The binder covered a largely helical surface of a ClpA/ClpB-like protein from Dinghuibacter, where a patch of nonpolar side chains was bordered by charged residues and loops. The starting design was a 65-residue minibinder that laid its first helix across this patch and met the edge of the site with its second.

Target sequence: MPNPFSARAKEVLSFASEEAIRLDDHTLDTEHLLLGLIRQGNNYALTSFRHAHIDLDKLWKEAESASLLRGHSRRKPDLRLPLSRTATKVLERAEREARSLQSALIEPEHLVLALLRHKRNRAARILEQFSLGYEEFLRNLR

Starting binder sequence: SSSSIRASFLLAIIEHFEKRLKEFAKSGGNNPKGPKDAKELRRMASQYKSNLKELLEEEEERRRR

Here is the predicted structure of the unmutated complex.
């Protein structure tokens, strides 16, 4: 069965995992997805962020800070499943966002739409600090 | 389901890490675009492969019932 993630989305996820490891976090959560997006560097989600005048250096530092300030979960997730429950739901929603936009694959911009539709996550809270919501991001995807 | 997307995530991560490690090995370890910590990436890829195997076996058993 072919993987639903595009090549760019796979890179975002891989970089997010590397950043979680670097920050001594054994569970990938939504703020790491932001780090992965920025590190991947060539995707329509970042193009939309720049159009919205988001300072990517500041976005990076907020996402890093969220990982470090969270503290390590007292309740360890199952180490065999390296995604938080929240990040898992974001990935499931990203698949639906891709279908809604008639995309065959999940692209980085679908990850951001899923973050913003599922507002109870740290990445969405960070993006709200930069005044970016679902409808504005969707409009900027052109 | 959430287990299906988790399997897809693990497969994507494993595929990418193995590609990076393979390219790094072919360059004799001197590729400046190589992984930052090849030892850690190998360890995580191995762990993720084990996790994926268990996840797929659990899903197969559920479907048989």
């Amino acid at each position: 069965m072919p993987n639903p993630f595009s090549a760019r989305a796979k890179e975002v996820l891989s970089f997010a995992s590397e950043e979680a490891i670097r920050l001594d976090d054994h569970t990938l959560d939504t703020e790491h997805l932001l780090l992965g997006l920025i590190r991947q560097g060539n995707n329509y989600a970042l193009t939309s962020f720049r159009h919205a005048h988001i300072d990517l250096d500041k976005l990076w530092k907020e996402a890093e800070s969220a990982s470090l300030l969270r503290g390590h979960s007292r309740r360890k997730p199952d180490l065999r499943l390296p995604l938080s429950r929240t990040a898992t739901k974001v990935l499931e929603r990203a698949e639906r966002e891709a279908r809604s936009l008639q995309s065959a694959l999940i692209e980085p911009e679908h990850l951001v739409l899923a973050l913003l539709r599922h507002k109870r996550n740290r990445a969405a809270r960070i993006l709200e600090q930069f005044s970016l919501g679902y409808e504005e991001f969707l409009r900027n995807l052109r | 389901s959430s287990s299906s997307i988790r399997a897809s995530f693990l497969l994507a991560i494993i595929e990418h890490f193995e590609k990076r490690l393979k390219e790094f090995a072919k360059s004799g370890g001197n590729n400046p675009k190589g992984p930052k910590d090849a030892k850690e990436l190998r360890r995580m890829a191995s762990q993720y492969k084990s996790n994926l195997k268990e996840l797929l076996e659990e899903e197969e058993e559920r479907r048989r019932r």

All structures and binding outcomes described here were computed, and none was measured experimentally. Each step altered the incumbent, meaning the best design up to that point, and every change refers to a binder residue.

## Step 1: I13V

Binder I13, in the first helix, rested against target L13 and S14. The I13V variant probably bound more strongly, according to the prediction, and became the incumbent. Valine kept both contacts with one carbon fewer, which suggested that a compact side chain fitted more easily against the target helix.

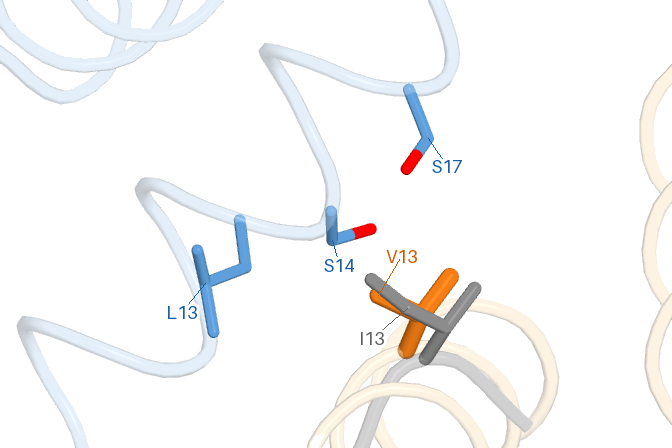
I13V beside target L13, S14 and S17, with the old side chain in gray, the new one in orange and target residues in blue. Throughout, dashed lines are the polar contacts of just the one model drawn; the text counts only contacts that most of the models share.

## Step 2: V13Y/E58W

Binder V13 touched target L13 and S14, while E58, in the second helix, had no consistent partner. With V13Y/E58W installed, the design was predicted to be a far inferior binder and was discarded. The tyrosine met target S17 instead, and the tryptophan found no lasting contact. Crowding at position 13 seemed the likelier cause, although this step did not separate the changes.

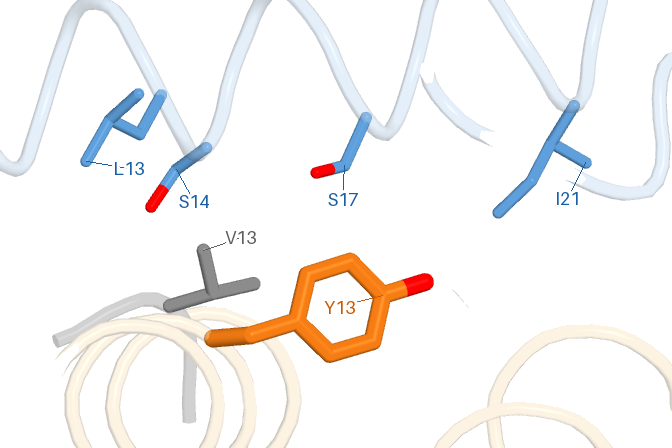
V13Y with target L13, S14, S17 and I21.

## Step 3: F9L/M44D

Binder F9, in the first helix, sat in a pocket formed by target L13, L28, L83 and L91. M44, in the binder's second helix, lay against target E18 and I21. The computed verdict on F9L/M44D was greatly reduced binding, and the incumbent stood. The variant could not be placed reliably on the target. Either an underfilled pocket or a new negative charge near target E18 could have been responsible.

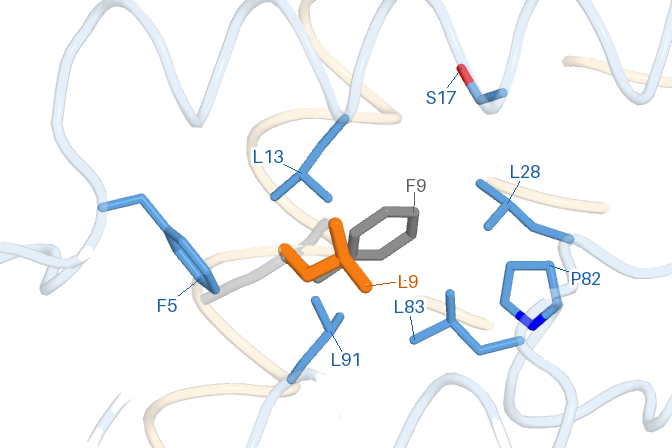
F9L among target F5, L13, L28, L83 and L91.

## Step 4: F17E/E54R

Binder F17, in the first helix, covered target S14 and E18, whereas E54, in the second, made no persistent contact. Once F17E/E54R was introduced, the modelled interaction weakened, so neither change was kept. The new glutamate formed a hydrogen bond to target S14 but lay near target E18, and the arginine approached target R80. Repulsion within either like-charged pair may have outweighed the hydrogen bond.

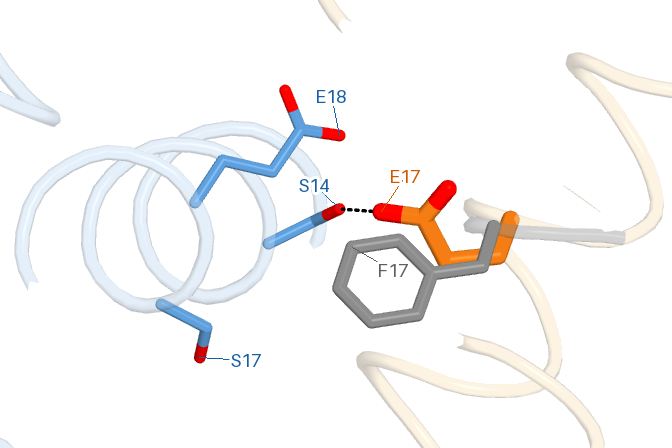
F17E next to target S14, S17 and E18.

## Step 5: V13Y

The binder valine touching target L13 and S14 was replaced by tyrosine, this time alone. Given V13Y, the expected binding was sharply diminished, and valine stayed. The ring again gave up both contacts for target S17. This change was therefore enough to produce a loss like that of step 2, probably because the space was too small for an aromatic ring.

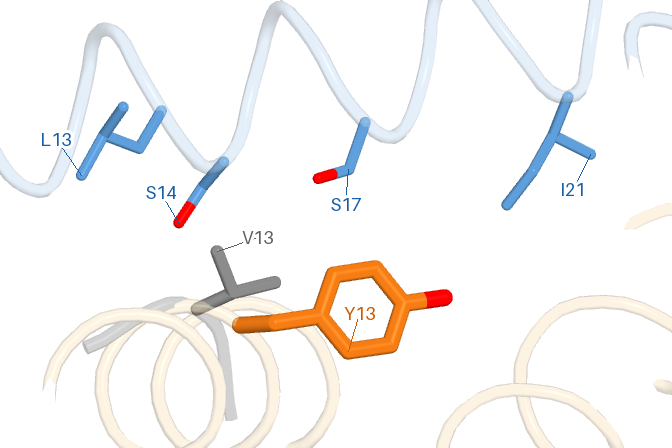
V13Y alongside target L13, S14, S17 and I21.

## Step 6: F9G

This change removed the binder side chain that occupied the target's leucine pocket. With F9G, the modelled binder appeared to hold the target far less tightly, and it was set aside. Glycine only grazed target F5, L13 and L91, and hydrogen bonds from binder S2 and H16 were lost. An emptied pocket was the likely cause, perhaps compounded by glycine's tendency to loosen helices.

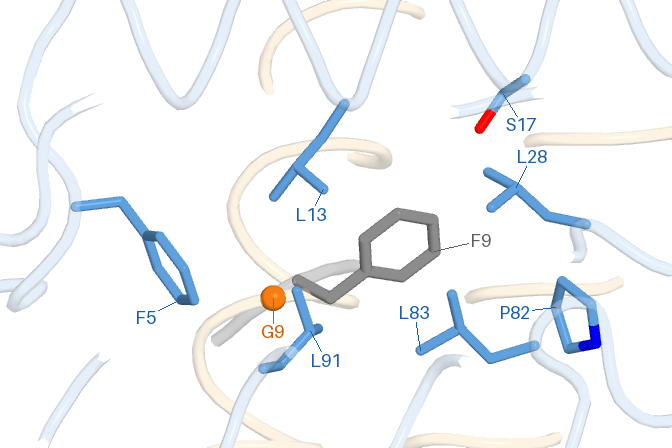
F9G surrounded by target F5, L13, L28, L83 and L91.

## Step 7: A12G/R43V

Binder A12, in the first helix, touched target K10, while R43, in the second, had no regular partner. The A12G/R43V variant was predicted to bind about as strongly as the incumbent, which remained in place. Glycine brushed target N3 and K10, and valine stayed out of the interface. The alanine methyl group apparently contributed little, unless the two changes offset each other.

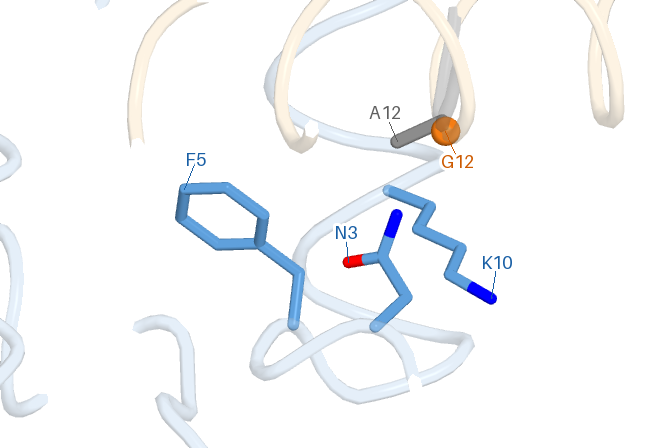
A12G near target N3, F5 and K10.

## Step 8: F9M/E54R

The pocket residue, binder F9, was changed together with E54, which had no stable contact in the incumbent. With F9M/E54R installed, the design was expected to prove a much poorer binder and was dropped. Methionine reached target F5, L13, L83 and L91 but missed L28, and the arginine engaged nothing consistently. A flexible chain probably filled the pocket less well than a rigid ring, though a contribution from E54R could not be excluded.

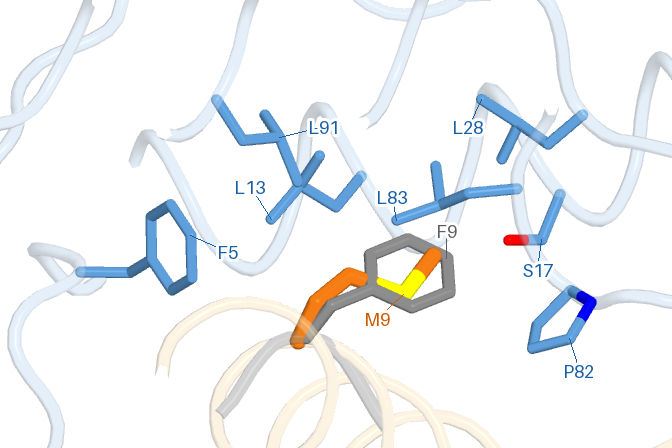
F9M with target F5, L13, L28, L83 and L91.

## Step 9: S2D/L55R

Binder S2, at the start of the first helix, made a backbone hydrogen bond to target E92, while L55 of the second helix lay outside the interface. The predicted verdict on S2D/L55R was reduced binding, and the pair was rejected. Aspartate preserved the backbone bond but brought a negative charge close to target E92, and arginine only skimmed target P82. Repulsion between the carboxylates was a plausible reason, but neither change was tested alone.

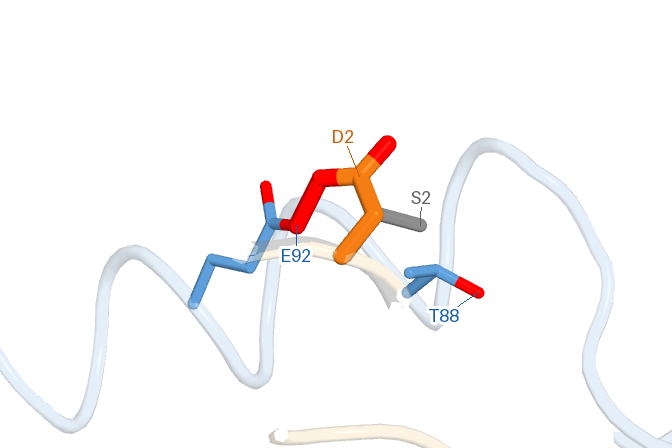
S2D beside target T88 and E92.

## Step 10: R6A

Binder R6, in the first helix, lay along target T88 and formed hydrogen bonds to it and to the backbone of target L83. Once R6A was introduced, the computed interaction persisted essentially unaltered, and the incumbent was retained. Alanine kept none of these contacts. Hydrogen bonds at a protein surface compete with water, which may explain why losing them cost so little.

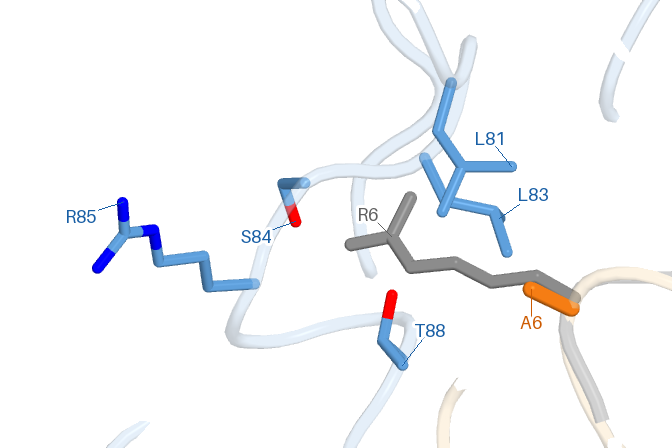
R6A with target L81, L83, S84, R85 and T88.

## Step 11: F9L

Leucine replaced binder F9 among target L13, L28, L83 and L91, now without a second change. Given F9L, binding was expected to be greatly diminished, so phenylalanine was kept. As in step 3, no dependable arrangement of the complex emerged, showing that M44D was not needed for that result. Nonpolar character alone seemed insufficient here, presumably because leucine lacks the ring's reach and flat face.

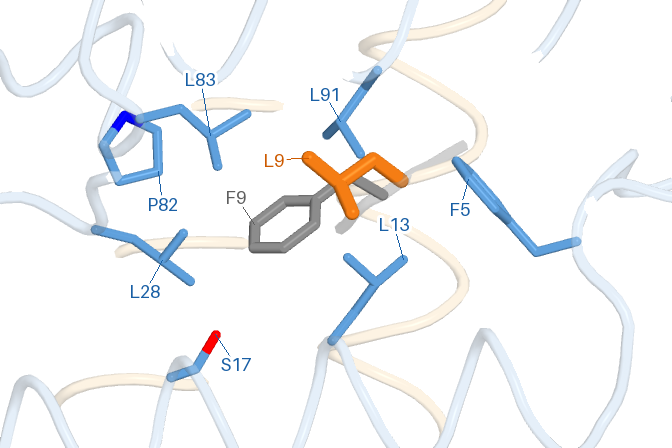
F9L amid target L13, L28, P82, L83 and L91.

## Step 12: F9Y

This change added a hydroxyl group to the binder ring in the same leucine pocket. With F9Y, the binder appeared in the prediction to bind less tightly and was not adopted, although the loss was smaller than with the other replacements at this position. Tyrosine kept the leucine contacts, touched target P82 and formed a hydrogen bond to target S17, while binder H16 lost its bond to target S14. The ring probably preserved much of the fit, but housing a polar hydroxyl may have cost more than the new bond returned.

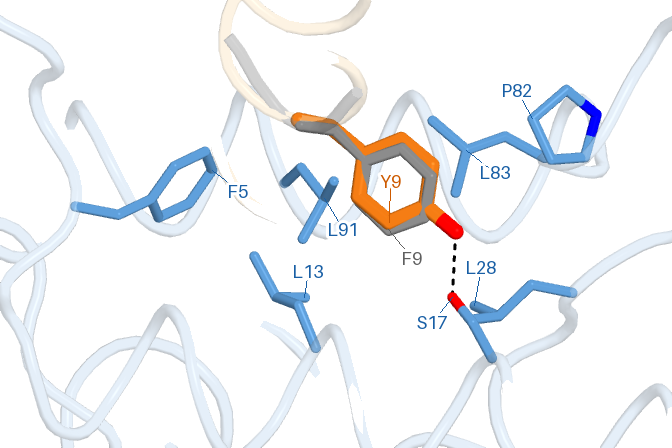
F9Y among target L13, S17, L28, P82, L83 and L91.

## Step 13: L41E

Binder L41, in the second helix, leaned on target E18. The L41E variant probably bound less strongly, as modelled, and leucine was retained. The change put one carboxylate next to another, and the hydrogen bond from binder H16 to target S14 disappeared. As in step 4, the result was consistent with target E18 repelling an acidic neighbour.

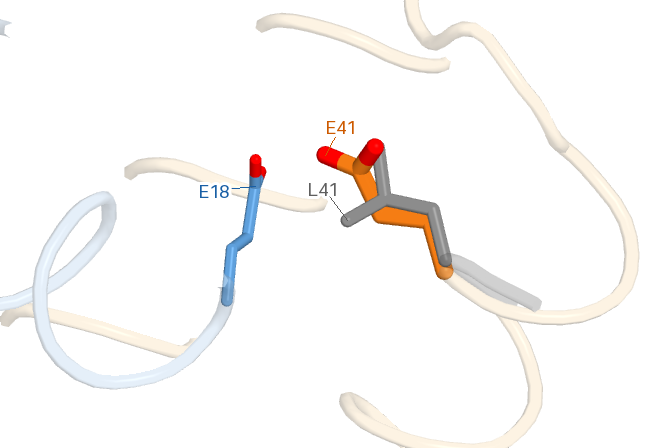
L41E next to target E18.

## Step 14: A12H

Histidine replaced binder A12, whose small side chain met target K10. With A12H installed, the design was predicted to be a markedly inferior binder, leaving the incumbent unchanged. Histidine stayed against target K10 and gained hydrogen bonds to its backbone and to target S14. However, binder S2 and S8 lost their backbone bonds to target E92 and N3, and binder V13 parted from target L13. The larger side chain seemed to shift the first helix out of its seat.

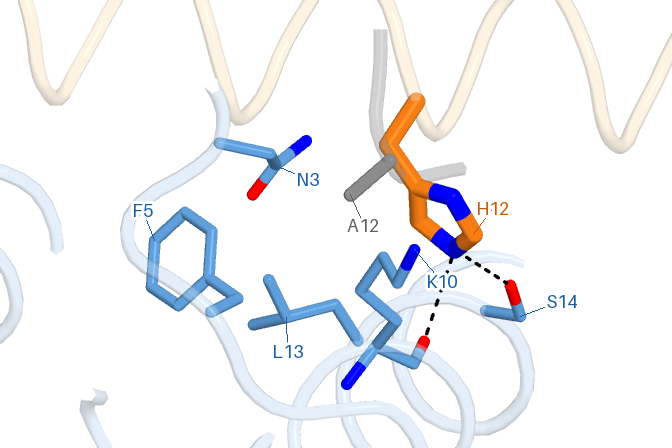
A12H with target N3, F5, K10, L13 and S14.

## Step 15: E58Y

Binder E58, late in the second helix, had no sustained contact with the target. The computed verdict on E58Y was essentially unchanged binding, and the change was not carried forward. Tyrosine likewise found no partner, suggesting that this position lay too far from the interface to matter.

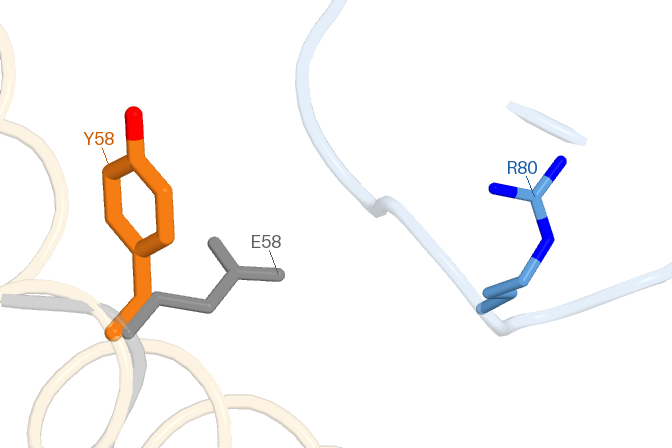
E58Y shown with target R80.

## Step 16: E15Q/M44Y

Binder E15, in the first helix, formed a salt bridge with target K10, and binder M44 contacted target E18 and I21. Once E15Q/M44Y was introduced, the predicted interaction remained about as strong, and the incumbent stayed. Glutamine lost the salt bridge, tyrosine lay against target I21 and L79, and several first-helix contacts rearranged. Both changes may have been tolerated, or a gain from one may have masked a loss from the other.

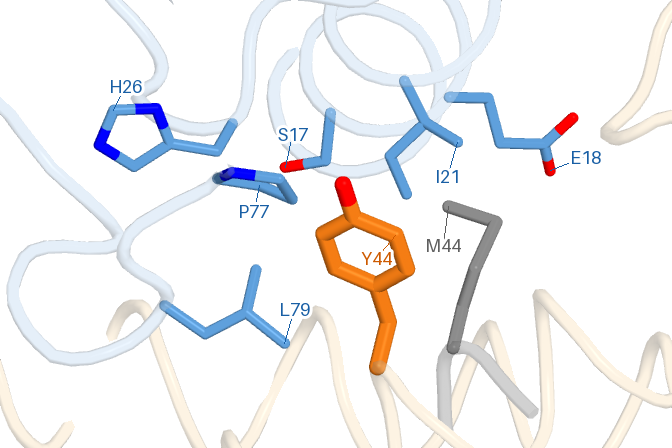
M44Y near target S17, E18, I21 and L79.

## Step 17: N51I

Binder N51, in the second helix, touched P82 in a target loop. Given N51I, the expected binding was about the same, so asparagine remained. Isoleucine contacted both target R80 and P82, and binder E54 gained a salt bridge with target R80. The contacts did not explain why these additions brought no benefit.

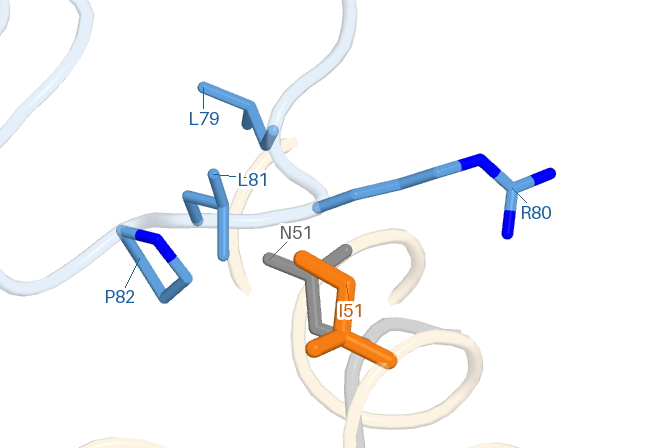
N51I beside target L79, R80, L81 and P82.

## Step 18: L10Y/H16Y

In the binder's first helix, L10 rested on target P82, while H16 lay against target E11, S14 and F15 and formed a hydrogen bond to that serine. With L10Y/H16Y, the modelled binder appeared to bind the target more tightly, and it became the incumbent. Binder Y10 made only glancing contact with target P82 and L83, whereas Y16 settled against target K10 and E11. Binder R20 gained a hydrogen bond to target S14, and the backbone of binder K36 gained one to target E18. A broad ring lying on the carbon chains of lysine and glutamate may have helped, but the gain could not be assigned to either change.

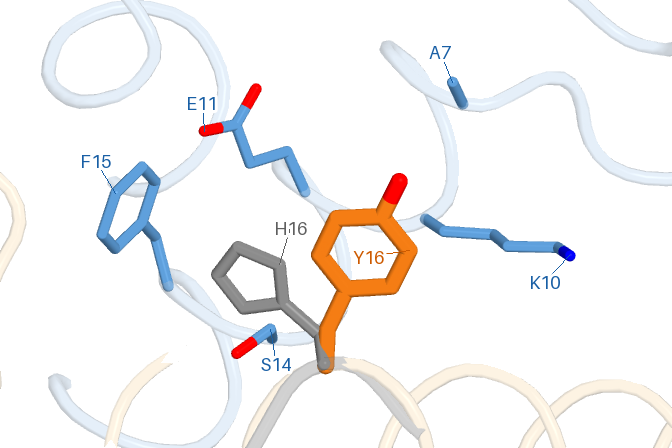
H16Y with target A7, K10, E11, S14 and F15.

## The resulting design

The best design carried I13V/L10Y/H16Y. It was predicted to bind far better than the starting design, and its interface was modelled with confidence.

Final binder sequence: SSSSIRASFYLAVIEYFEKRLKEFAKSGGNNPKGPKDAKELRRMASQYKSNLKELLEEEEERRRR

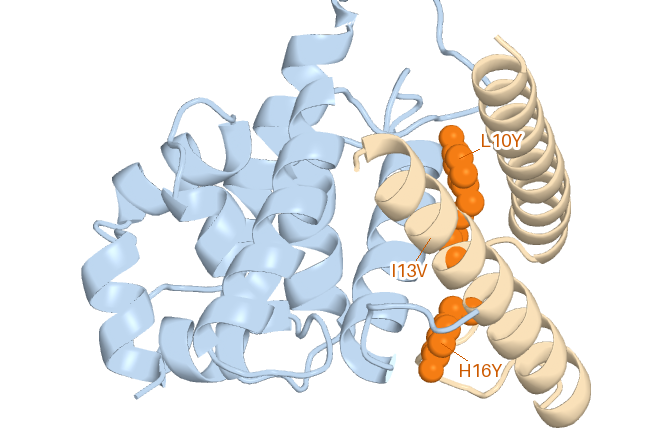
The final complex, with the target in pale blue, the binder in pale orange and the side chains changed by I13V/L10Y/H16Y as orange spheres.

The predictions favored a closely seated first helix anchored by phenylalanine at binder position 9, in the pocket of target L13, L28, L83 and L91. Tyrosine was a poorer fit there, and every nonaromatic variant tried fared far worse. Nearby, they favored small side chains: valine at position 13, where tyrosine was costly, and alanine or possibly glycine at position 12, where histidine was costly despite its new hydrogen bonds. Tyrosines at positions 10 and 16 were favored as a pair. Binder I5, S8 and R20 also contacted the target in both the starting and final designs, but were never varied.

The predictions argued against acidic side chains near target E18, most directly at binder position 41 and, from a paired change, at position 17, so the nonpolar L41 and F17 were preferred. Another paired change suggested the same caution at binder position 2, near target E92. Binder positions 6, 51 and 58 tolerated the single changes tried. Overall, the modelled target rewarded a ring in its pocket, compact residues against its helix and no added negative charge beside its glutamates.